A helical minibinder against FliL

The surface of FliL that this binder covered ran from a set of short strands and loops across to a helical face bearing both charged and nonpolar side chains. FliL is a flagellar protein, here from the Vibrionaceae, and the binder was a 67-residue miniprotein that presented two helices to it. All structures and all verdicts on binding below came from computation, and none from experiment.

Target sequence: MKKNITAIFTLLVSLFLSSPSMAEGEENAAKFSYFTLEPEITTNFITDGRKLGFINVRVDLMVDDPALIQELEYHQPLIRDTIIEVLSQESGVRIKSLSGREAIRKNCFEKVNAILLAETKQKILADLLFTKYLYQ

Starting binder sequence: SKEYIISKLIRRIRKSYRVVLRFYQRVIDDGDDDDLDEDIEELIMLIPIFIENSPFRLMYIGRLLAQ

Predicted structure:
């Protein structure tokens, strides 16, 4: 059993080194454009018990200028890391409550905008939305 | 700053890797007891998390170093 688990671990690591899918841009039909982070974000979070919690989110980033979509594409890895940091530091109680979910969304929005402002000198996001929010 | 972001991303990669290693070690330590199946399930969830997220961090570090 232990030898098989070691082999499975090595195989899984080697199979998953491929490049991620490209992000897709949204059609600009009005005042706002949307950019979806792909793939969806899955990460663990802190619990009090022996088991880890896991959360899966789909994140849409809203901008008020379609030219900003290219900035989101370029900075996507930084945006993704920032959201993972916020989620992975949260308690299960906050993740699972309605008020906690909204506080987490606002914190992600603020932190992503702050780091993008520092990197690009522009306030890029008009909003950040969780369009899928699943936990176990 | 660029150096701050690079060091932050490297720390994140290391932390993610350490979590995988910690759960891998728990699986090895369990042997055949009742905890083994639960620890395997968590390890199976953690490995894709590390593999999906670490290449994004590395790609961005590379972009910053190329500036």
């Amino acid at each position: 059993m232990k030898k098989n688990i070691t082999a499975i671990f090595t195989l899984l690591v080697s199979l998953f080194l491929s490049s991620p899918s490209m992000a897709e841009g949204e059609e600009n039909a009005a005042k706002f454009s949307y950019f979806t982070l792909e793939p969806e974000i899955t990460t663990n979070f802190i619990t009090d018990g022996r088991k880890l919690g896991f959360i899966n989110v789909r994140v849409d980033l809203m901008v008020d200028d379609p030219a900003l979509i290219q900035e989101l594409e370029y900075h996507q890895p930084l945006i993704r890391d920032t959201i993972i940091e916020v989620l992975s530091q949260e308690s299960g109680v906050r993740i699972k409550s309605l008020s906690g979910r909204e506080a987490i969304r606002k914190n992600c929005f603020e932190k992503v905008n702050a780091i993008l402002l520092a990197e690009t000198k522009q306030k890029i996001l008009a909003d950040l939305l969780f369009t899928k929010y699943l936990y176990q | 700053s660029k150096e701050y972001i690079i060091s932050k991303l490297i720390r994140r990669i290391r932390k993610s890797y350490r979590v995988v290693l910690r759960f891998y070690q728990r699986v090895i330590d369990d042997g055949d007891d009742d905890d083994l199946d639960e620890d395997i399930e968590e390890l199976i969830m953690l490995i894709p998390i590390f593999i999906e997220n670490s290449p994004f961090r590395l790609m961005y570090i590379g972009r910053l170093l190329a500036q």

Each candidate added mutations to the working design, the best binder up to that point, and was compared with it. Mutations always refer to the binder.

The first candidate was p.Asp39Ala + p.Arg57His. Asp39 had grazed FliL Arg50, and Arg57 had formed a salt bridge with FliL Asp81. Computed binding went down sharply. Ala39 kept no steady contact, His57 only brushed the target's Pro77 and Asp81, and the binder's Arg12 gained packing on Ile84 but lost its bridge to Glu85. Histidine, shorter and mostly neutral, was probably a poor partner for a carboxylate.

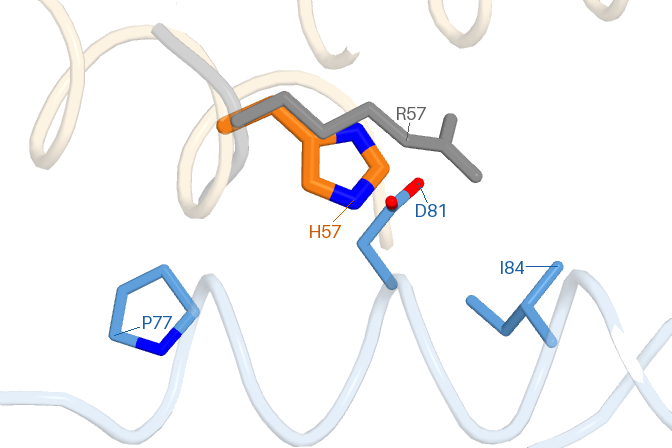
The p.Arg57His site beside FliL Pro77, Asp81 and Ile84, with the old side chain gray, the new one orange and target residues blue. Dashes in these pictures mark polar contacts in a single prediction; some don't hold up in repeat predictions, and the text doesn't count them.

In p.Arg12Phe + p.Phe23Pro, the arginine had bridged FliL Asp81 and Glu85, and the phenylalanine had rested on FliL Leu52. Predicted affinity fell steeply, and the binder could not be placed reliably. Phenylalanine offers acids no charge, and proline disrupts helices, so either might have been responsible.

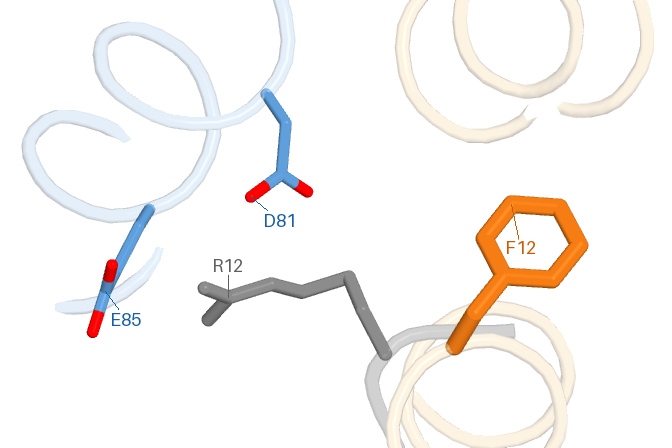
The p.Arg12Phe site, laid onto the earlier pose, with FliL Asp81 and Glu85.

The candidate p.Arg12Lys + p.Ile51Val + p.Arg57Lys altered both arginines paired with FliL Asp81, along with an isoleucine that had no steady target contact. It was predicted to be severely damaging, leaving the binding mode uncertain. Charge was conserved, which suggested that arginine's reach and flat, hydrogen-bonding guanidinium group mattered, although Val51 might have affected the fold.

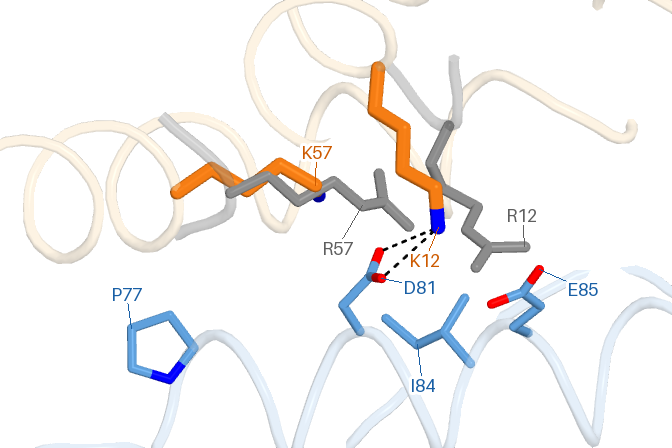
The p.Arg12Lys and p.Arg57Lys sites with FliL Pro77, Asp81, Ile84 and Glu85.

Next came p.Lys8Asn + p.Leu46Val + p.Tyr60Trp. On FliL, Lys8 had paired with Glu85, Leu46 had nestled against Asn44, Leu52 and Phe54, and Tyr60 had hydrogen-bonded to His75 while lying against it, Pro77 and Leu78. Computed binding dropped far, with no dependable arrangement of the chains. A lost charge, a shortened hydrophobic side chain and an enlarged ring were all plausible causes.

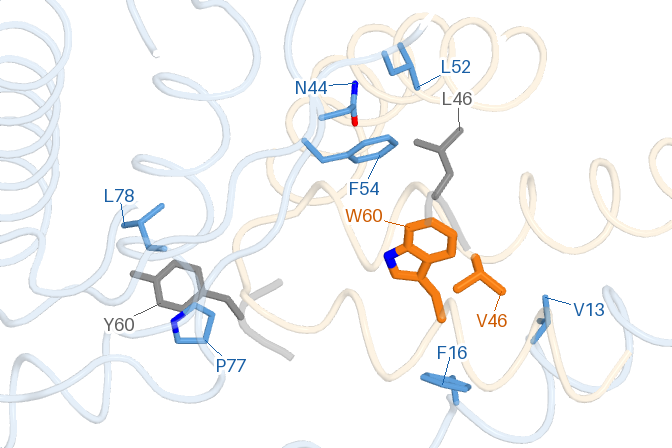
The p.Tyr60Trp and p.Leu46Val sites, laid onto the earlier pose, near FliL Asn44, Leu52, Phe54, Pro77 and Leu78.

With p.Met45Lys + p.Tyr60Lys + p.Arg63Gln, the residues replaced were a methionine on FliL Phe54, the tyrosine beside FliL His75, and an arginine that lay against FliL Tyr74 and hydrogen-bonded to its backbone. Predicted affinity fell heavily, and no convincing complex emerged. Changing positions 60 and 63 together may have loosened that end of the interface.

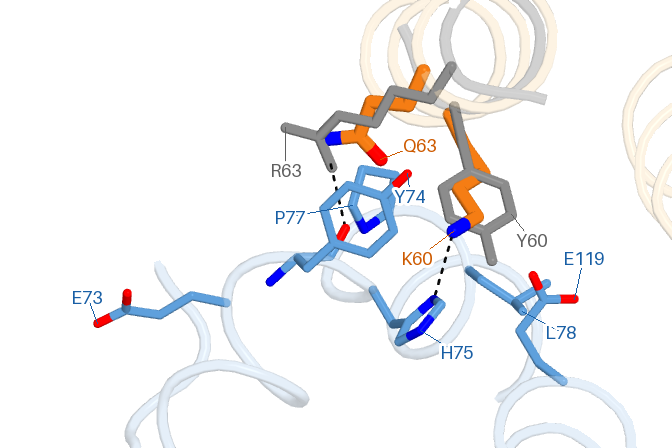
The p.Tyr60Lys and p.Arg63Gln sites with FliL Tyr74, His75, Pro77 and Leu78.

The pair p.Glu42Ala + p.Arg63Lys followed. Glu42 had leaned on FliL Lys51 and hydrogen-bonded to the backbone of FliL Leu52, while Arg63 had held FliL Tyr74. Computed binding went up, and this became the working design. Lys63 preserved the contacts with Tyr74, whereas Ala42 merely skimmed the target's Phe54. The contacts did not explain the gain, though alanine's preference for helices may have helped.

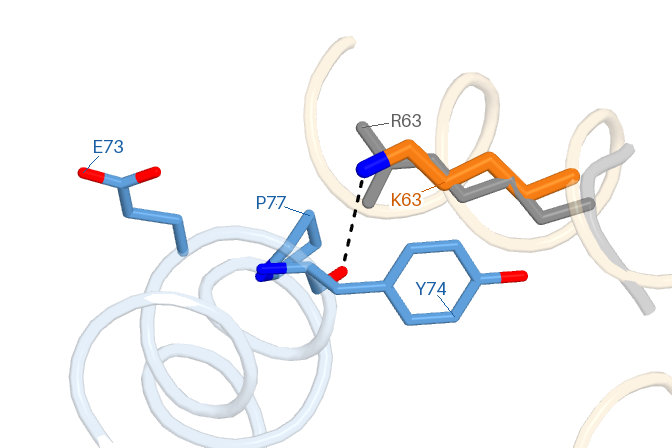
The p.Arg63Lys site with FliL Glu73, Tyr74 and Pro77.

In p.Leu9Ile + p.Arg12Tyr + p.Phe23Leu, the original residues had respectively touched FliL Asp81, bridged Asp81 and Glu85, and covered Leu52. The set was predicted to be highly damaging, and the binder's position became unclear. Loss of the arginine's salt bridges was the likeliest cause, although the two hydrophobic exchanges could have contributed.

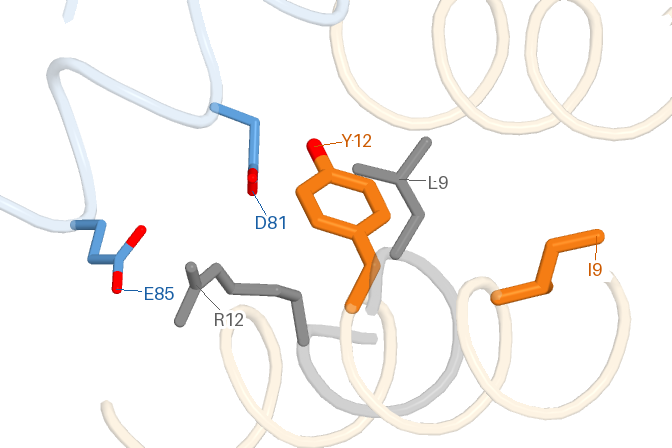
The p.Arg12Tyr and p.Leu9Ile sites, laid onto the earlier pose, with FliL Asp81 and Glu85.

Another candidate combined p.Glu52Asp + p.Asn53Glu + p.Tyr60Ala. Glu52 had touched FliL Pro39, Asn53 had met FliL Ile84 and hydrogen-bonded to the Thr42 backbone, and Tyr60 had bonded to FliL His75. Predicted affinity fell. Asp52 made no steady contact, while Glu53 stayed on Ile84 and Ala60 on Pro77 and Leu78, both without the hydrogen bonds. The binder's Met59 gained contact with Pro77, but its Ile5 and Lys8 lost partners, suggesting a shift along the target's helical face.

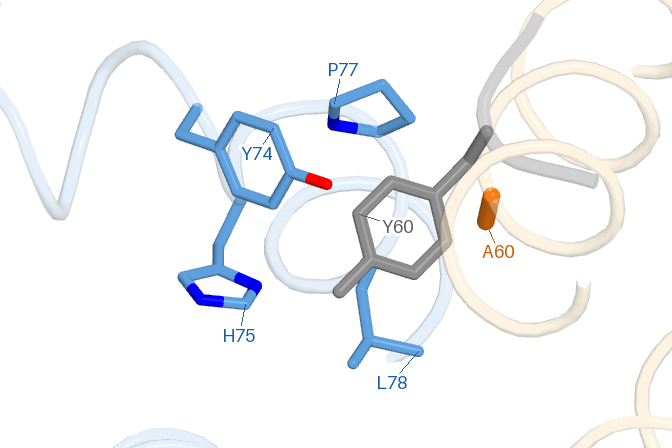
The p.Tyr60Ala site with FliL Tyr74, His75, Pro77 and Leu78.

The mutations p.Ile49Tyr + p.Arg57Asn replaced an isoleucine seated on FliL Thr42, Thr43 and Phe54 and an arginine bridged to FliL Asp81. Computed binding went down a long way, and the modelled placement was unreliable. Tyrosine may have crowded the strands, and asparagine could not supply the missing charge.

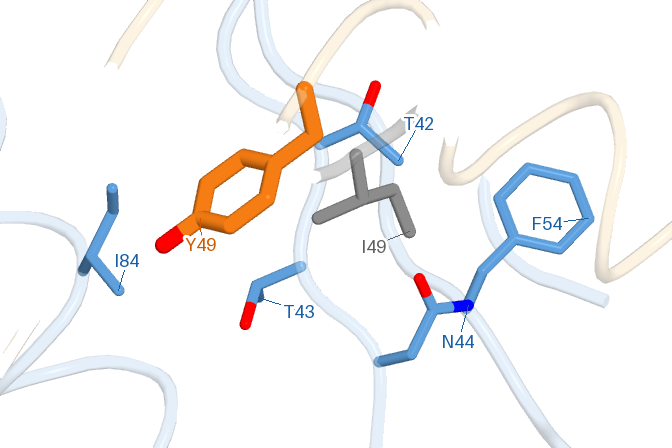
The p.Ile49Tyr site with FliL Thr42, Thr43, Asn44, Phe54 and Ile84.

Both residues changed by p.Lys8Asp + p.Arg57Met had formed salt bridges with FliL Asp81 in the working design. A large fall in predicted affinity followed, with no trustworthy complex. Methionine kept much of arginine's length without its charge, and Asp8 probably faced repulsion from the target's acids.

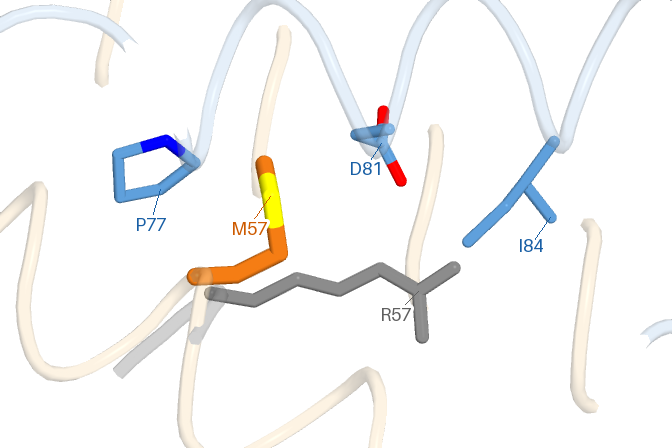
The p.Arg57Met site with FliL Pro77, Asp81 and Ile84.

The candidate p.Leu46Phe + p.Tyr60Trp enlarged the leucine on FliL Asn44, Leu52 and Phe54 and the tyrosine on FliL His75, Pro77 and Leu78. It was predicted to be strongly damaging, and the chains found no well-defined fit. Since an earlier candidate with Val46 and Trp60 had also fared badly, either the shared tryptophan or a narrow shape preference at position 46 could explain both.

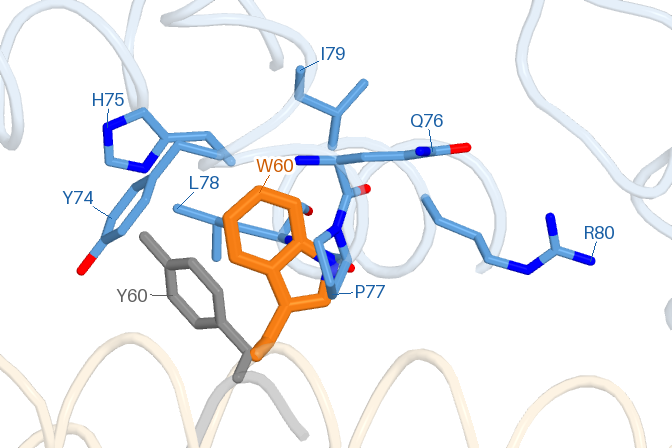
The p.Tyr60Trp site, laid onto the earlier pose, near FliL Tyr74, His75, Pro77 and Leu78.

For p.Ala42Val + p.Arg57Asp, the starting contacts were a light touch on FliL Phe54 and the salt bridge to FliL Asp81. Computed binding went down drastically, leaving the orientation in doubt. Asp57 presumably turned an attraction into a repulsion, and any effect of Val42 could not be separated from that.

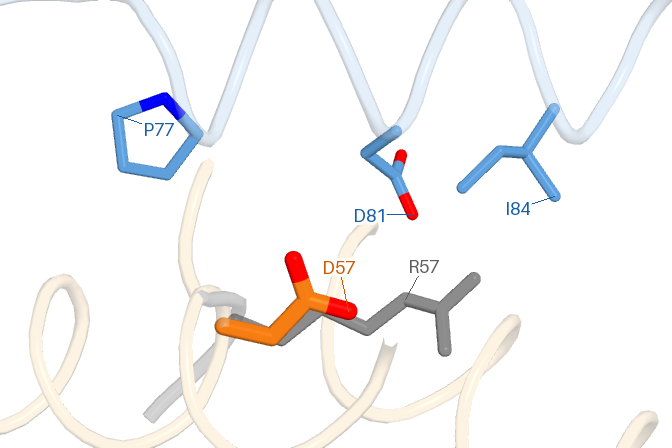
The p.Arg57Asp site with FliL Pro77, Asp81 and Ile84.

Then came p.Met45Lys + p.Phe56Ile + p.Lys63Arg. On FliL, Met45 had rested against Phe54, Phe56 against Pro39, Pro77 and Arg80, and Lys63 against Tyr74. The combination was predicted to be advantageous and became the working design, with Ala42 retained. Lys45 still lay on Phe54, Ile56 kept Pro77 and Arg80, and the restored Arg63 held Tyr74 as before. The binder's Asn53 left Ile84, while its Glu52 gained a salt bridge to FliL Arg80. The smaller Ile56 may have made room for that bridge, but no mutation was tested alone.

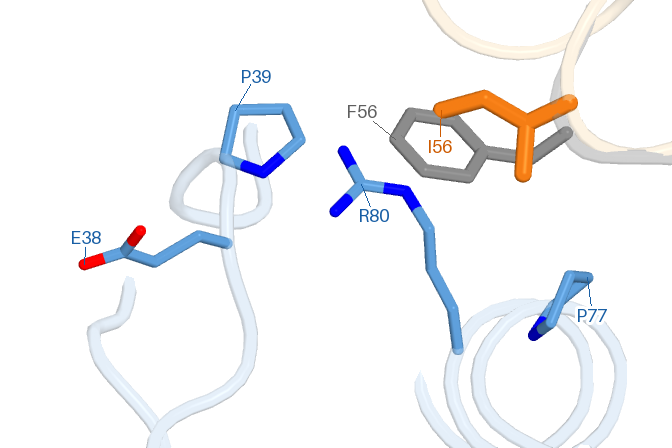
The p.Phe56Ile site with FliL Glu38, Pro39, Pro77 and Arg80.

In p.Ser16Arg + p.Arg26Phe + p.Ala42Lys, Ser16 had no steady partner and Ala42 had just reached FliL Phe54. Arg26 had lain against FliL Arg50, despite their like charges, and hydrogen-bonded to its backbone. Predicted affinity dropped greatly, and no binding mode stood out. The lost hydrogen bond, or a lysine placed near this basic loop, might have been costly.

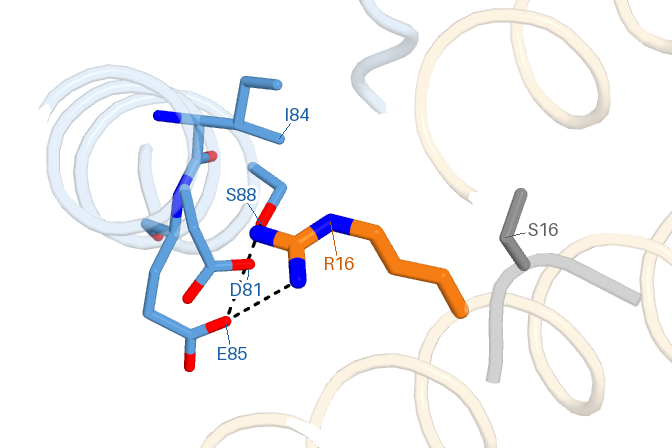
The p.Ser16Arg site with FliL Asp81, Ile84, Glu85 and Ser88.

The pair p.Ser1His + p.Arg12Tyr changed a serine whose backbone hydrogen-bonded to FliL Glu119 and the arginine spanning FliL Asp81 and Glu85. Computed binding again went down sharply, without a credible placement. A backbone bond need not depend on the side chain, so the loss of Arg12 was the more likely cause.

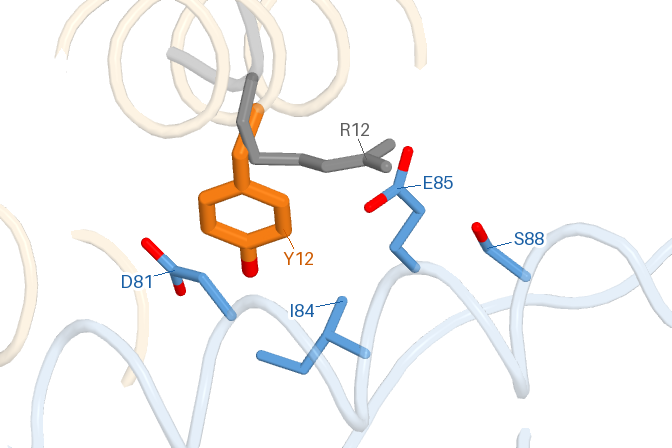
The p.Arg12Tyr site with FliL Asp81, Ile84, Glu85 and Ser88.

Neither residue replaced in p.Ser16Arg + p.Pro55Gly had touched the target steadily. The result was predicted to be very damaging. Arg16 hydrogen-bonded to FliL Ser88, Gly55 made no lasting contact, and the binder's Asn53 regained FliL Thr42 and Ile84. However, Lys8 lost FliL Asp81, Ile49 lost Thr43, and Glu52 lost Pro39. The bulky arginine may have displaced the binder, or flexible glycine may have unsettled its second helix.

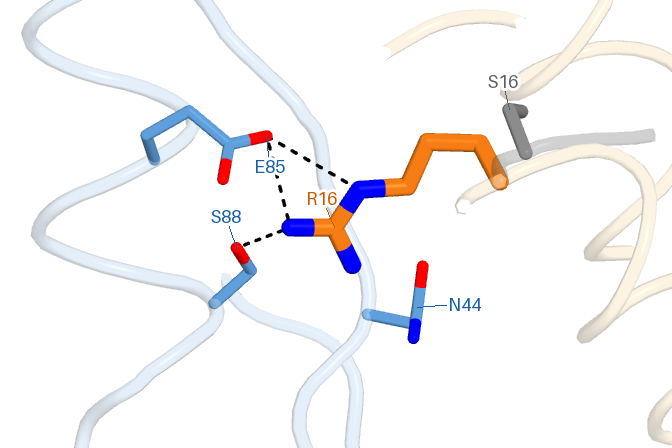
The p.Ser16Arg site, with the old binder laid onto the new pose, near FliL Asn44, Glu85 and Ser88.

The candidate p.Ile49Ala + p.Glu52Asp shortened the isoleucine on FliL Thr42, Thr43 and Phe54 and the glutamate that touched FliL Pro39 and bridged Arg80. Predicted affinity fell. Ala49 only grazed Thr42, Asp52 had no steady partner, and the binder's Arg26 lost its bond to the FliL Arg50 backbone. Both new side chains appeared too short for their sites.

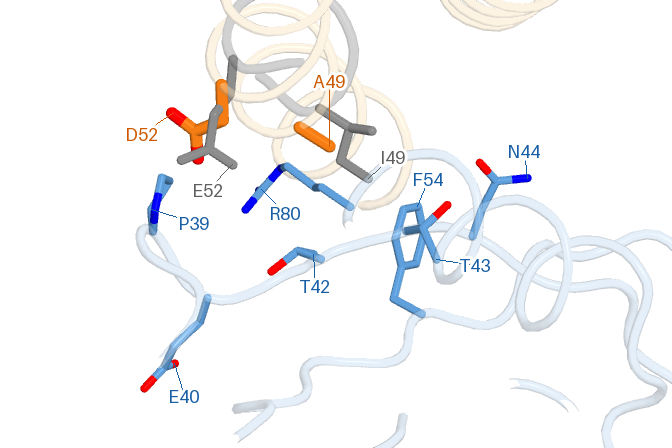
The p.Ile49Ala and p.Glu52Asp sites with FliL Pro39, Thr42, Thr43, Phe54 and Arg80.

In p.Ile5Phe + p.Lys8His + p.Ile56Asp, Ile5 had touched FliL Leu78 and Glu119, Lys8 had bridged FliL Asp81 and Glu85 while touching Ile115, and Ile56 had covered FliL Pro77 and Arg80. Computed binding fell steeply, and the complex was poorly defined. Added bulk at position 5, lost charge at 8 and a carboxylate against the proline could each have hurt.

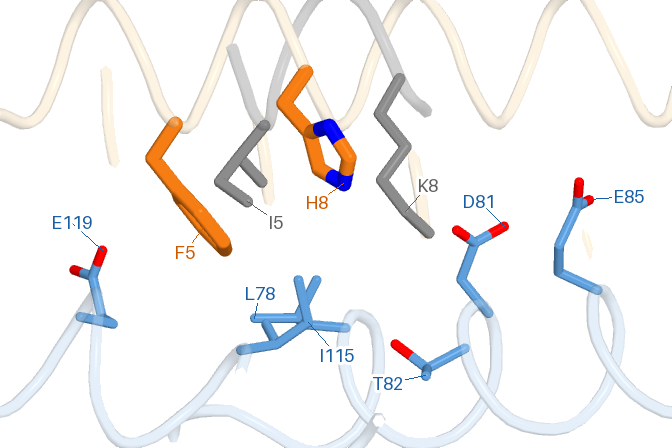
The p.Ile5Phe and p.Lys8His sites with FliL Leu78, Asp81, Glu85, Ile115 and Glu119.

The mutations p.Glu52Val + p.Tyr60His replaced the glutamate paired with FliL Arg80 and the tyrosine bonded to FliL His75. They were predicted to be severely damaging, with the binder's position unresolved. Valine could form no salt bridge, and histidine probably reproduced neither the reach nor the packing of tyrosine.

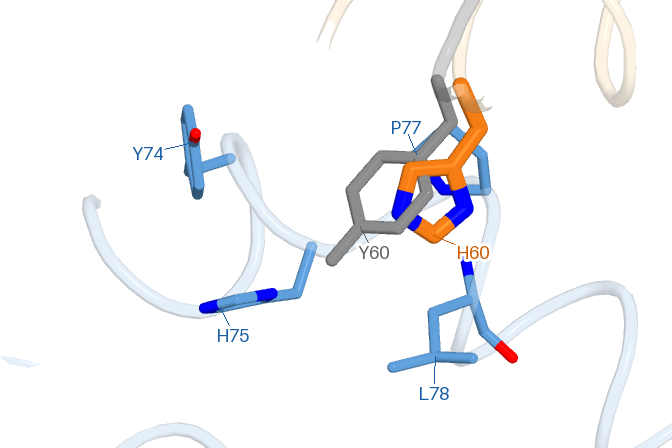
The p.Tyr60His site with FliL Tyr74, His75, Pro77 and Leu78.

The best design overall was therefore p.Glu42Ala + p.Met45Lys + p.Phe56Ile relative to the starting binder. Its predicted affinity was higher than at the start, and its interface was modelled with confidence.

Final binder sequence: SKEYIISKLIRRIRKSYRVVLRFYQRVIDDGDDDDLDEDIEALIKLIPIFIENSPIRLMYIGRLLAQ

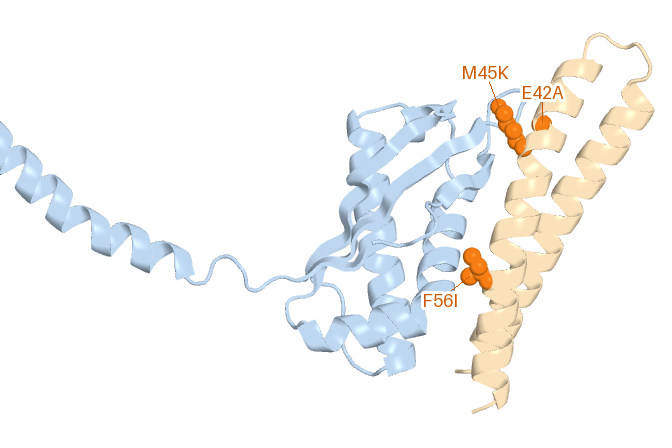
The final complex, with FliL pale blue, the binder pale orange and side chains that differ from the start as orange spheres.

The predictions favored a binder that met FliL Asp81 and Glu85 with long, positive side chains: Lys8, Arg12 and Arg57. Every candidate that altered one of these fared much worse, even when lysine stood in for arginine. They also favored medium-sized aliphatic residues, Leu46 and Ile49, on the strands around FliL Phe54, and Tyr60 against FliL His75, Pro77 and Leu78. Near FliL Arg80, the preferred pairing was Ile56 with Glu52, a glutamate long enough to bridge to it. Either arginine or lysine at position 63 held FliL Tyr74, and the best design kept a small alanine at 42 and set Asp30, Asp35, Glu38 and Asp39 against the target's Arg50 and Lys51.

The predictions argued against neutral or acidic residues opposite the target's acidic pair, larger or smaller side chains at positions 46, 49 and 60, a shortened acid at 52 and arginine at 16. Because every candidate carried several mutations, these preferences remained inferences, firmest at positions 12 and 57, where varied replacements repeatedly pointed the same way.